Designing a minibinder against a tail fiber assembly protein

Exposed hydrophobic side chains, free backbone groups and charged residues lie close together at this site on a tail fiber assembly protein. A binder must cover the first and pair with the others without paying too much to strip away their water.

Target sequence: MKNYIFCDQNDKYSPAVLNSFYRVADKADYEKAGTWPDKFVEVTDDEFAEFTGTAPVGKVLVSAAGKPEWIDIPAPTHDVLVSLAEQNRQSLIDSATRSISIIQLKLQAGRNLTDSEKQQLNVTLDYIDALDAIDAASAPDINWPTPPVV

Starting binder, 94 residues: SRTLLEQAGDPLIAMWIEFVQFQQALLQARQAIPELAAKVAGGSGTRAELRRLVERYERRVEELRERHPDLDNDEAVAALDRQADRALEEFERQ

The two are predicted to dock like this:
Amino acid sequence: MKNYIFCDQNDKYSPAVLNSFYRVADKADYEKAGTWPDKFVEVTDDEFAEFTGTAPVGKVLVSAAGKPEWIDIPAPTHDVLVSLAEQNRQSLIDSATRSISIIQLKLQAGRNLTDSEKQQLNVTLDYIDALDAIDAASAPDINWPTPPVV
Amino acid sequence: SRTLLEQAGDPLIAMWIEFVQFQQALLQARQAIPELAAKVAGGSGTRAELRRLVERYERRVEELRERHPDLDNDEAVAALDRQADRALEEFERQ
């Protein structure tokens, strides 16, 4: 039974809708809206359920010769890895900085830190220094320092 | 020769997989909004359902921006925003 269609690019939308499925029984509604695709393939109920459900682990939906297909997630380029490394480094720095925000307030108020607070501050600053020293261009060969335990 | 999933212990590879999977979820949302808008125009859906769907996907977009600020996904986001706005405008004209 083929109760659905798959359209790799529906130009009835602006911008075009990619890799979309439509129920044949709803065709009249789509035609009234002016969005029924010109080019499509028919798919079964099982194909519709598979390709509109949760993607298999490590897969993405693509169109192959106008048909839906799962492929492996492509490997990131080096430029993407560098951008991810910069983002991860900054995210870890921001998280570490937030973890000592109360200590910063105490110092600004002129209060003395406990020995535990002094240790937490120094370990966290050493961690941030290690993060700042990371060369993102060396991704993926990066040794990420371990976040300090509070 | 190692597969991408075998490398998922690397935090950068895990971030990449999450990003690609989230982008795919956005693409599926881009179909769901115009589909529901068509059903509302045809009398088989409700405006309240469409508004809830749009609001849900607007929240998912904001989550992406917060989680991945350095990766450019503006085209996917802009396309979703335009489809949601168009669906609501067509709706309000009826």
């Amino acid at each position: 039974m083929k109760n659905y269609i798959f359209c790799d690019q529906n130009d009835k939308y602006s911008p075009a809708v990619l890799n979309s499925f439509y129920r044949v029984a709803d065709k009249a509604d789509y035609e009234k809206a002016g969005t029924w695709p010109d080019k499509f393939v028919e798919v079964t109920d099982d194909e519709f359920a598979e390709f509109t459900g949760t993607a298999p682990v490590g897969k993405v939906l693509v169109s192959a010769a106008g048909k839906p297909e799962w492929i492996d997630i492509p490997a990131p380029t080096h430029d993407v890895l560098v951008s991810l490394a910069e983002q991860n480094r900054q995210s870890l720095i921001d998280s570490a900085t937030r973890s000592i925000s109360i200590i910063q307030l105490k110092l600004q108020a002129g209060r003395n830190l406990t020995d535990s607070e002094k240790q937490q501050l120094n370990v966290t600053l050493d961690y941030i220094d290690a993060l700042d020293a990371i060369d993102a261009a060396s991704a993926p060969d990066i040794n990420w320092p371990t976040p300090p335990v509070v | 020769s190692r597969t991408l999933l075998e490398q998922a212990g690397d935090p950068l590879i895990a971030m990449w997989i999450e990003f690609v999977q989230f982008q795919q979820a956005l693409l599926q949302a881009r179909q769901a909004i115009p589909e529901l808008a068509a059903k509302v125009a045809g009398g088989s859906g409700t405006r309240a359902e469409l508004r809830r769907l749009v609001e849900r996907y607007e929240r998912r977009v904001e989550e992406l921006r917060e989680r991945h600020p350095d990766l450019d996904n503006d085209e996917a986001v802009a396309a979703l925003d335009r489809q949601a706005d168009r669906a609501l405008e067509e709706f309000e004209r009826q």

All structures and binding outcomes here were computed, not measured. Each variant was made from, and compared with, the running best, initially the starting design. Mutations are always in the binder.

1. I13S/I17L/L71V changed three hydrophobic residues, which had rested on target Pro76, Ile73 and Leu84, respectively. Predicted affinity was lower. Ser13 and Val71 made no lasting contact and Leu17 only grazed Ile73, so reduced nonpolar burial was a likely cause.

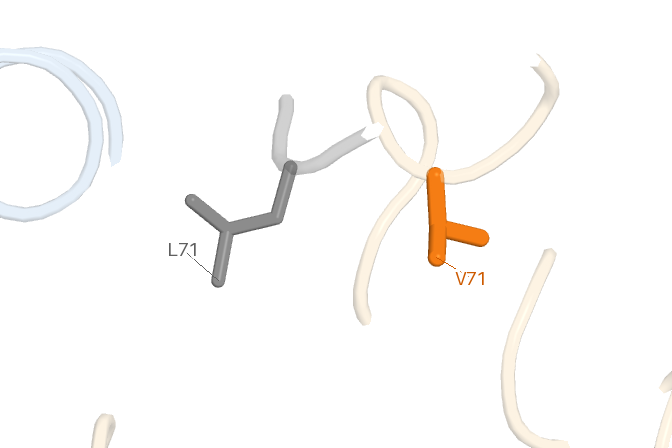
L71V, with the old side chain gray and the new one orange; target residues, blue in the close-ups, are too distant to appear here. Throughout, dashed lines are the polar contacts of just the one model drawn; the discussion ignores those that don't recur across predictions.

2. I13K/Q24L/R82K replaced Ile13, which lay on target Pro76, Gln24, on target Val60 and Leu61, and Arg82, at the edge of target Pro15. The set was predicted to diminish binding. Neither lysine engaged the target, and Leu24 kept only Val60. Both substitutions at position 13 had now lost the proline contact, suggesting a role for isoleucine there.

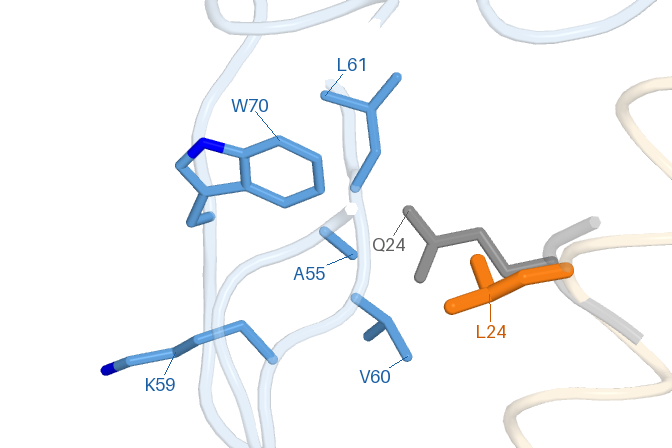
Q24L with target Lys59, Val60 and Leu61.

3. Q24A/A41M/R82V altered Gln24 again, along with Ala41 and Arg82, which brushed target Lys32 and Pro15. Predicted affinity was essentially unchanged, and the running best stayed. Ala24 nearly lost touch with the target, while Met41 reached its Ala33 and Val82 settled on its Pro15. Losses and gains may have cancelled.

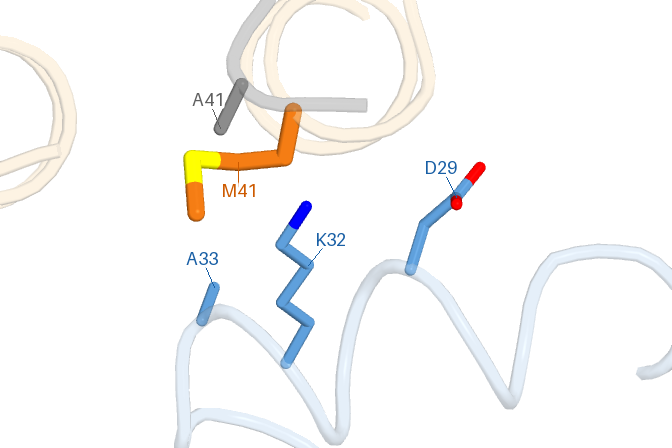
A41M with target Asp29, Lys32 and Ala33.

4. In Q21E/E35K/R86E, Gln21 had skimmed target Gly58 and Ile73, Glu35 had lain on target Tyr30 near the like-charged Asp26, and Arg86 had hydrogen-bonded to the target's Ser14 backbone. Predicted binding held level, so nothing was kept. Glu21 and Lys35 formed backbone hydrogen bonds with target Gly58 and Phe21, but Glu86 made no contact, perhaps offsetting them.

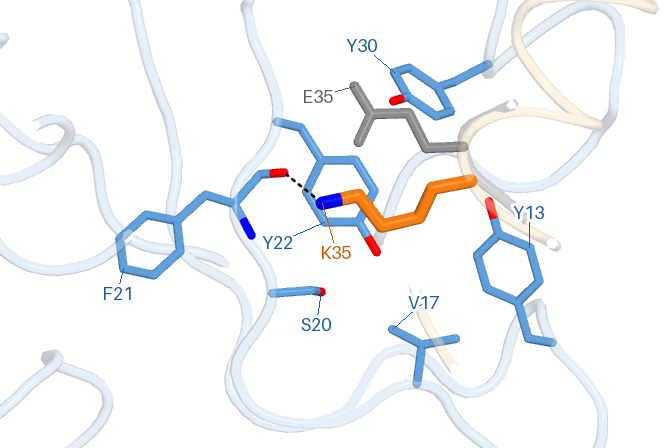
E35K with target Phe21, Tyr22 and Tyr30.

5. P34L replaced a proline in the binder's second helix that sat against target Tyr13. It was predicted to boost binding and became the running best. Leu34 kept that contact, binder Arg30 gained hydrogen bonds to the target's Leu18 and Asn19 backbone, and binder Ala41 met target Ala33. Leucine restores the backbone NH that proline lacks, so a more regular helix may have seated these neighbors better.

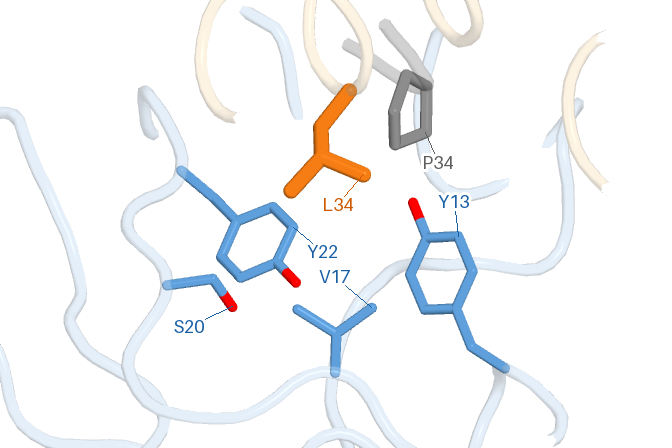
P34L with target Tyr13, Val17, Ser20 and Tyr22.

6. Q7R changed a first-helix glutamine with no steady partner on the target. Predicted affinity stayed about the same, and the mutation was set aside. Arg7 found no partner either, which probably explained the indifference.

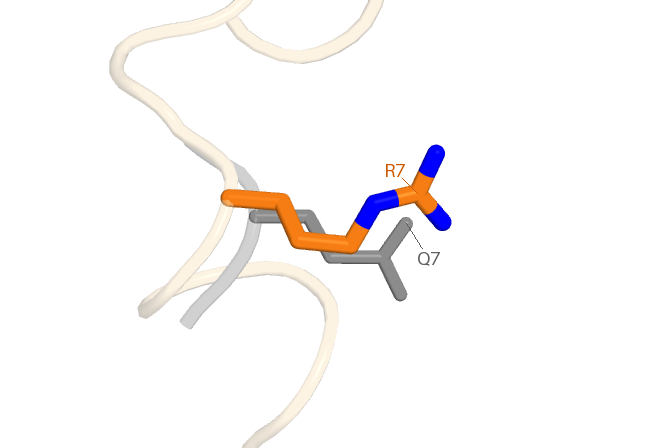
Q7R, with no target residue close enough to draw.

7. Q28N shortened a glutamine that lay against target Thr52 and Gly53 and hydrogen-bonded to the Thr52 backbone. The variant was predicted to bind about as well and was not retained. Asn28 only brushed those residues, suggesting that this exposed bond added little over hydrogen bonding to water.

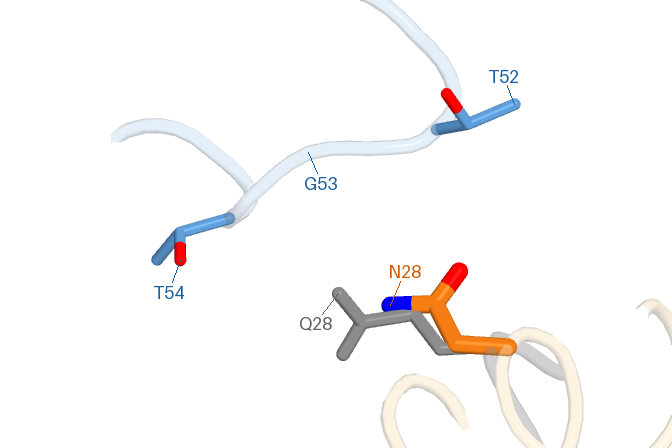
Q28N with target Thr52, Gly53 and Thr54.

8. Q24F/Q31V/A38M removed two glutamines that hydrogen-bonded to the target backbone, at Leu61 and Phe21, and enlarged Ala38, which sat against target Asp29 and Tyr30. Predicted affinity fell. The binder shifted, with Phe24 on target Leu61, Val31 on Ser20 and Met38 extending to Ala33. Both glutamine bonds vanished, as did binder Arg30's bonds to target Leu18 and Asn19. Nonpolar contact apparently did not compensate.

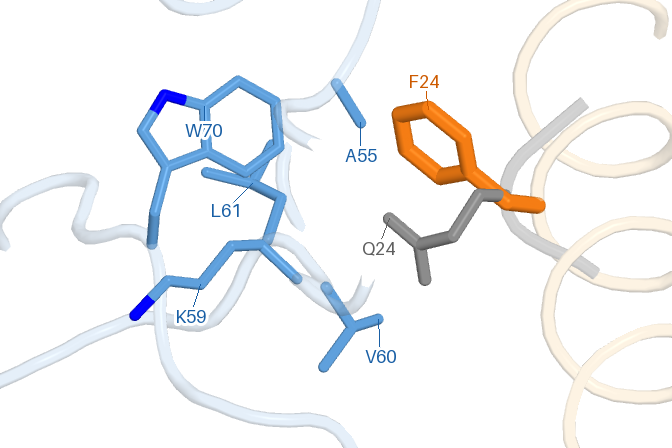
Q24F with target Ala55, Val60 and Leu61.

9. A38M/D70E/R82H changed Ala38 again, plus Asp70, near the like-charged target Glu86, and Arg82, on target Pro15. This combination was predicted to diminish binding. Met38 added target Asp26 to its contacts, Glu70 scarcely reached the target, and His82 let go. Binder Ala41 also left target Ala33, hinting that methionine propped the helix away.

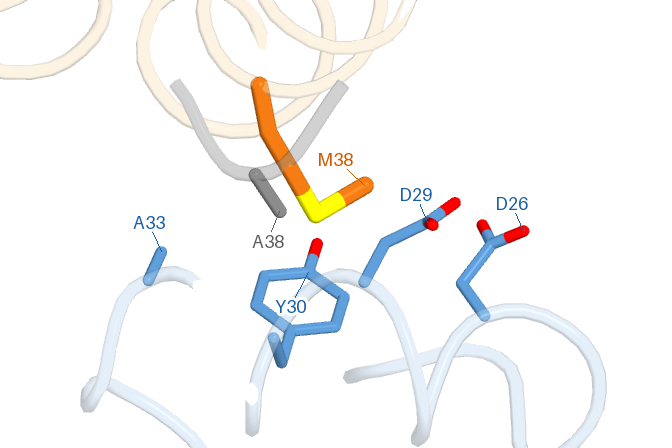
A38M with target Asp26, Asp29, Tyr30 and Ala33.

10. A38N/R67L/P69R replaced Ala38 and two residues beside target Gln87: Arg67, whose backbone hydrogen-bonded to it, and Pro69, which grazed it. Predicted affinity was lower. Leu67 and Arg69 preserved those interactions, whereas Asn38 kept target Tyr30 but lost Asp29. A poorer fit at position 38 was plausible, though not isolated.

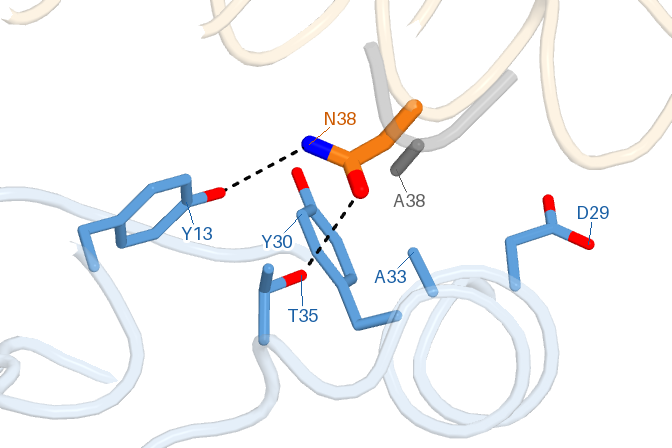
A38N with target Asp29, Tyr30 and Ala33.

11. L12S/M15W/A38R changed Ala38 together with Leu12, which covered target Leu81, Leu84 and Ala85, and Met15, which lay along target Leu84, Gln87 and Asn88. Predicted affinity dropped sharply. The binder moved, Ser12 barely reached the leucines, and Trp15 held only Leu84. Arg38 formed salt bridges with target Asp26 and Asp29, but these seemingly could not repay the lost packing and displacement.

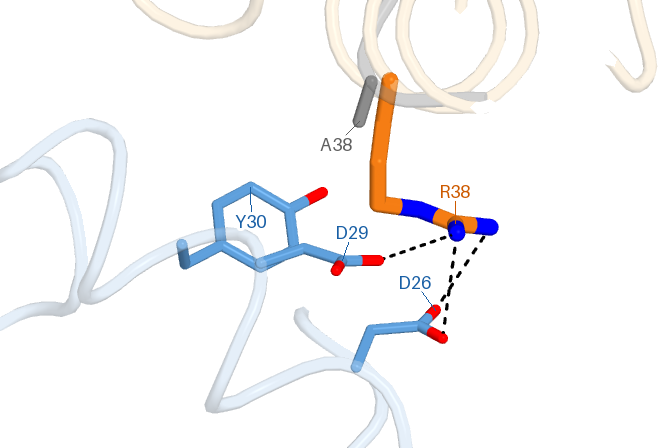
A38R with target Asp26, Asp29 and Tyr30.

12. L34Q/A41L/R67W replaced Leu34, on target Tyr13, Ala41, on target Ala33, and Arg67, backbone-bonded to target Gln87. The trio was predicted to diminish binding. Gln34 left Tyr13, although its backbone hydrogen-bonded to target Tyr30, and Leu41 and Trp67 made only glancing contact. Any of these losses could have contributed.

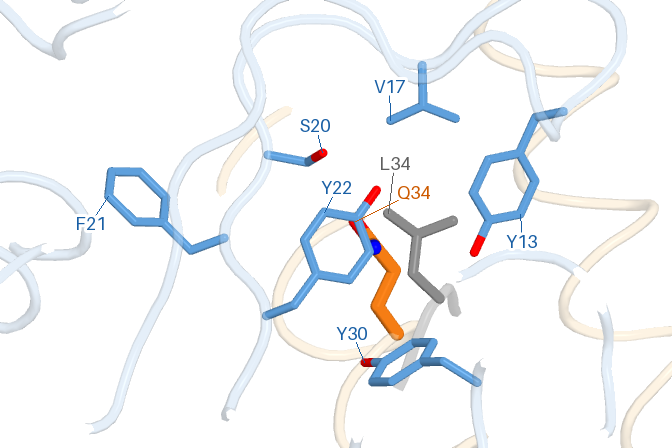
L34Q with target Tyr13, Val17 and Tyr30.

13. T3S/Q7R/K39L changed Thr3 and Gln7, both without steady target contacts, and Lys39, which hovered by target Asp26 and Asp29. Predicted affinity was higher, and all three mutations entered the running best. Leu39 rested against Asp29, which also gained a hydrogen bond from binder Ser44, while Ser3 and Arg7 stayed free. Leucine may have fitted better than a flexible lysine, but it was never tested alone.

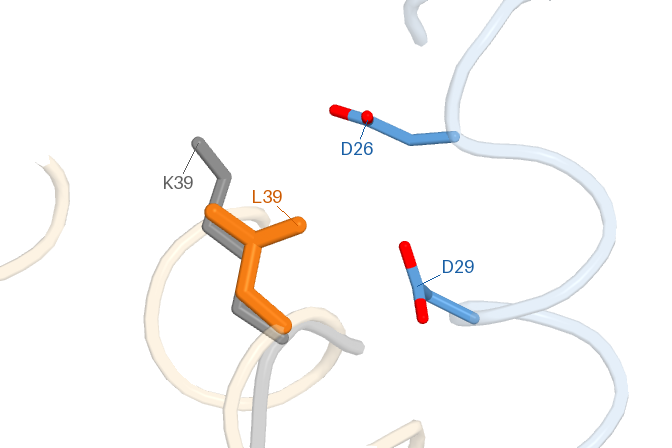
K39L with target Asp26 and Asp29.

14. L34E put a carboxylate where leucine now touched target Tyr13 and Val17. Predicted binding was much weaker. Glu34 made no lasting contact, and binder Ala38 lost target Asp29. This hydrophobic patch probably could not repay the cost of desolvating a charge.

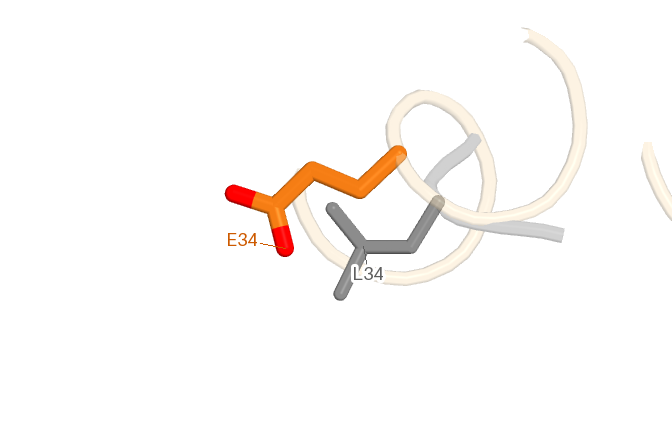
L34E, with no target residue close enough to draw.

15. A38L enlarged only the alanine against target Asp29 and Tyr30. It was predicted to diminish binding greatly. Leu38 touched the same pair, but binder Glu35 lost its salt bridge to target Arg23, and binder Arg30 left target Val17. Extra bulk probably disturbed the helix's seating, consistent with every other enlargement here.

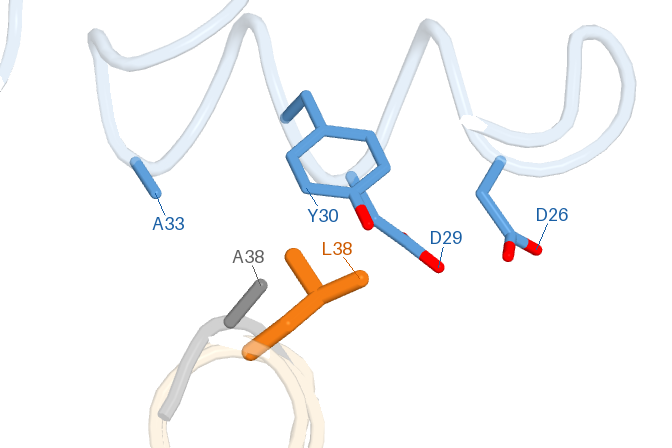
A38L with target Asp26, Asp29, Tyr30 and Ala33.

16. L27Q replaced a leucine that only skimmed target Leu18. Predicted affinity was far lower. Gln27 hydrogen-bonded to the target's Asn19 backbone, while binder Ser44 lost its bond to target Asp29. The contacts did not explain so large a drop; leucine may have excluded water or supported the binder's fold.

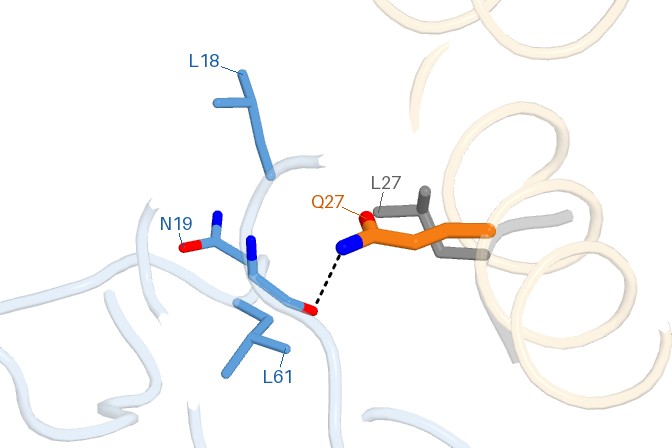
L27Q with target Leu18, Asn19 and Leu61.

17. V20L lengthened a valine lying on target Val60 and Ile73. Predicted affinity hardly moved, so valine stayed. Leu20 touched the same pair, suggesting room for either aliphatic side chain.

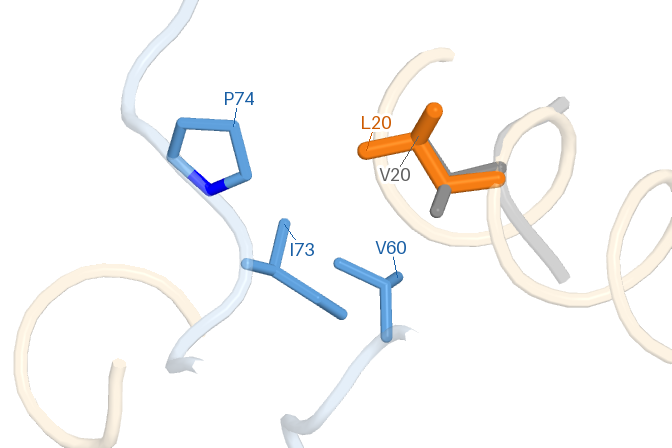
V20L with target Val60, Ile73 and Pro74.

18. F19Q/Q28N/T46D changed Phe19 and Thr46, neither steadily touching the target, and Gln28, hydrogen-bonded to the target's Gly53 backbone. Predicted affinity declined. Asn28 bonded to the backbone of target Thr52 and Gly53, Gln19 grazed target Leu84, and Asp46 stayed clear. Since Q28N alone had been neutral earlier, the others may have acted through the binder's fold; the contacts offered no clear cause.

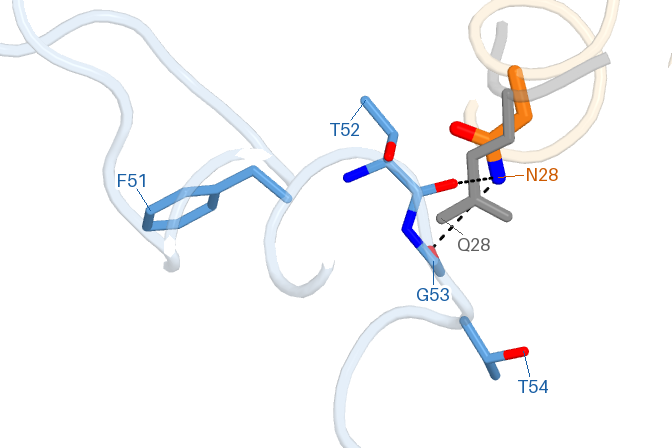
Q28N with target Phe51, Thr52 and Gly53.

The best design overall was variant 13, carrying T3S/Q7R/P34L/K39L. Its interface was confidently modelled, and its predicted affinity was far higher than the starting design's.

Final sequence: SRSLLERAGDPLIAMWIEFVQFQQALLQARQAILELAALVAGGSGTRAELRRLVERYERRVEELRERHPDLDNDEAVAALDRQADRALEEFERQ

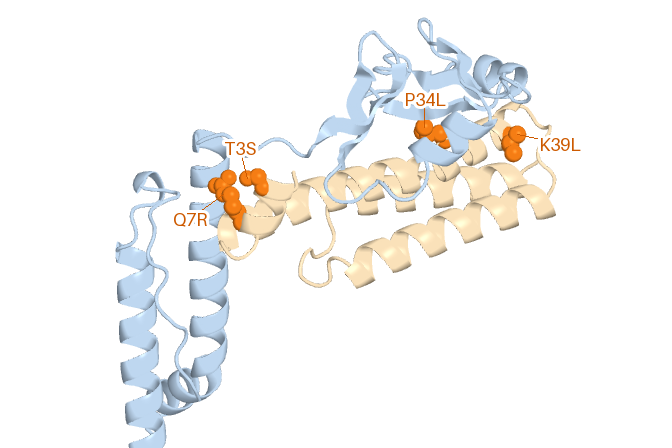
The final complex, with the target pale blue, the binder pale orange and the changed side chains as orange spheres.

The predictions favored a long binder helix with well-fitted hydrophobic side chains. Single mutations gave the firmest evidence: leucine at 34 against target Tyr13 and Val17, a small alanine at 38 against target Asp29 and Tyr30, leucine at 27 near target Leu18, and valine or leucine at 20 on target Val60 and Ile73. Combined mutations suggested keeping binder Leu12 and Met15 on the target helix around Leu84, Ile13 on target Pro76, Leu39 on target Asp29, and Gln24 and Gln31 bonded to the target backbone. Binder Trp16, on target Pro76 and Val80, was never varied. The predictions disfavored proline or charge at 34, bulk at 38 and glutamine at 27, and new hydrogen bonds or salt bridges did not rescue variants that gave up a close nonpolar fit.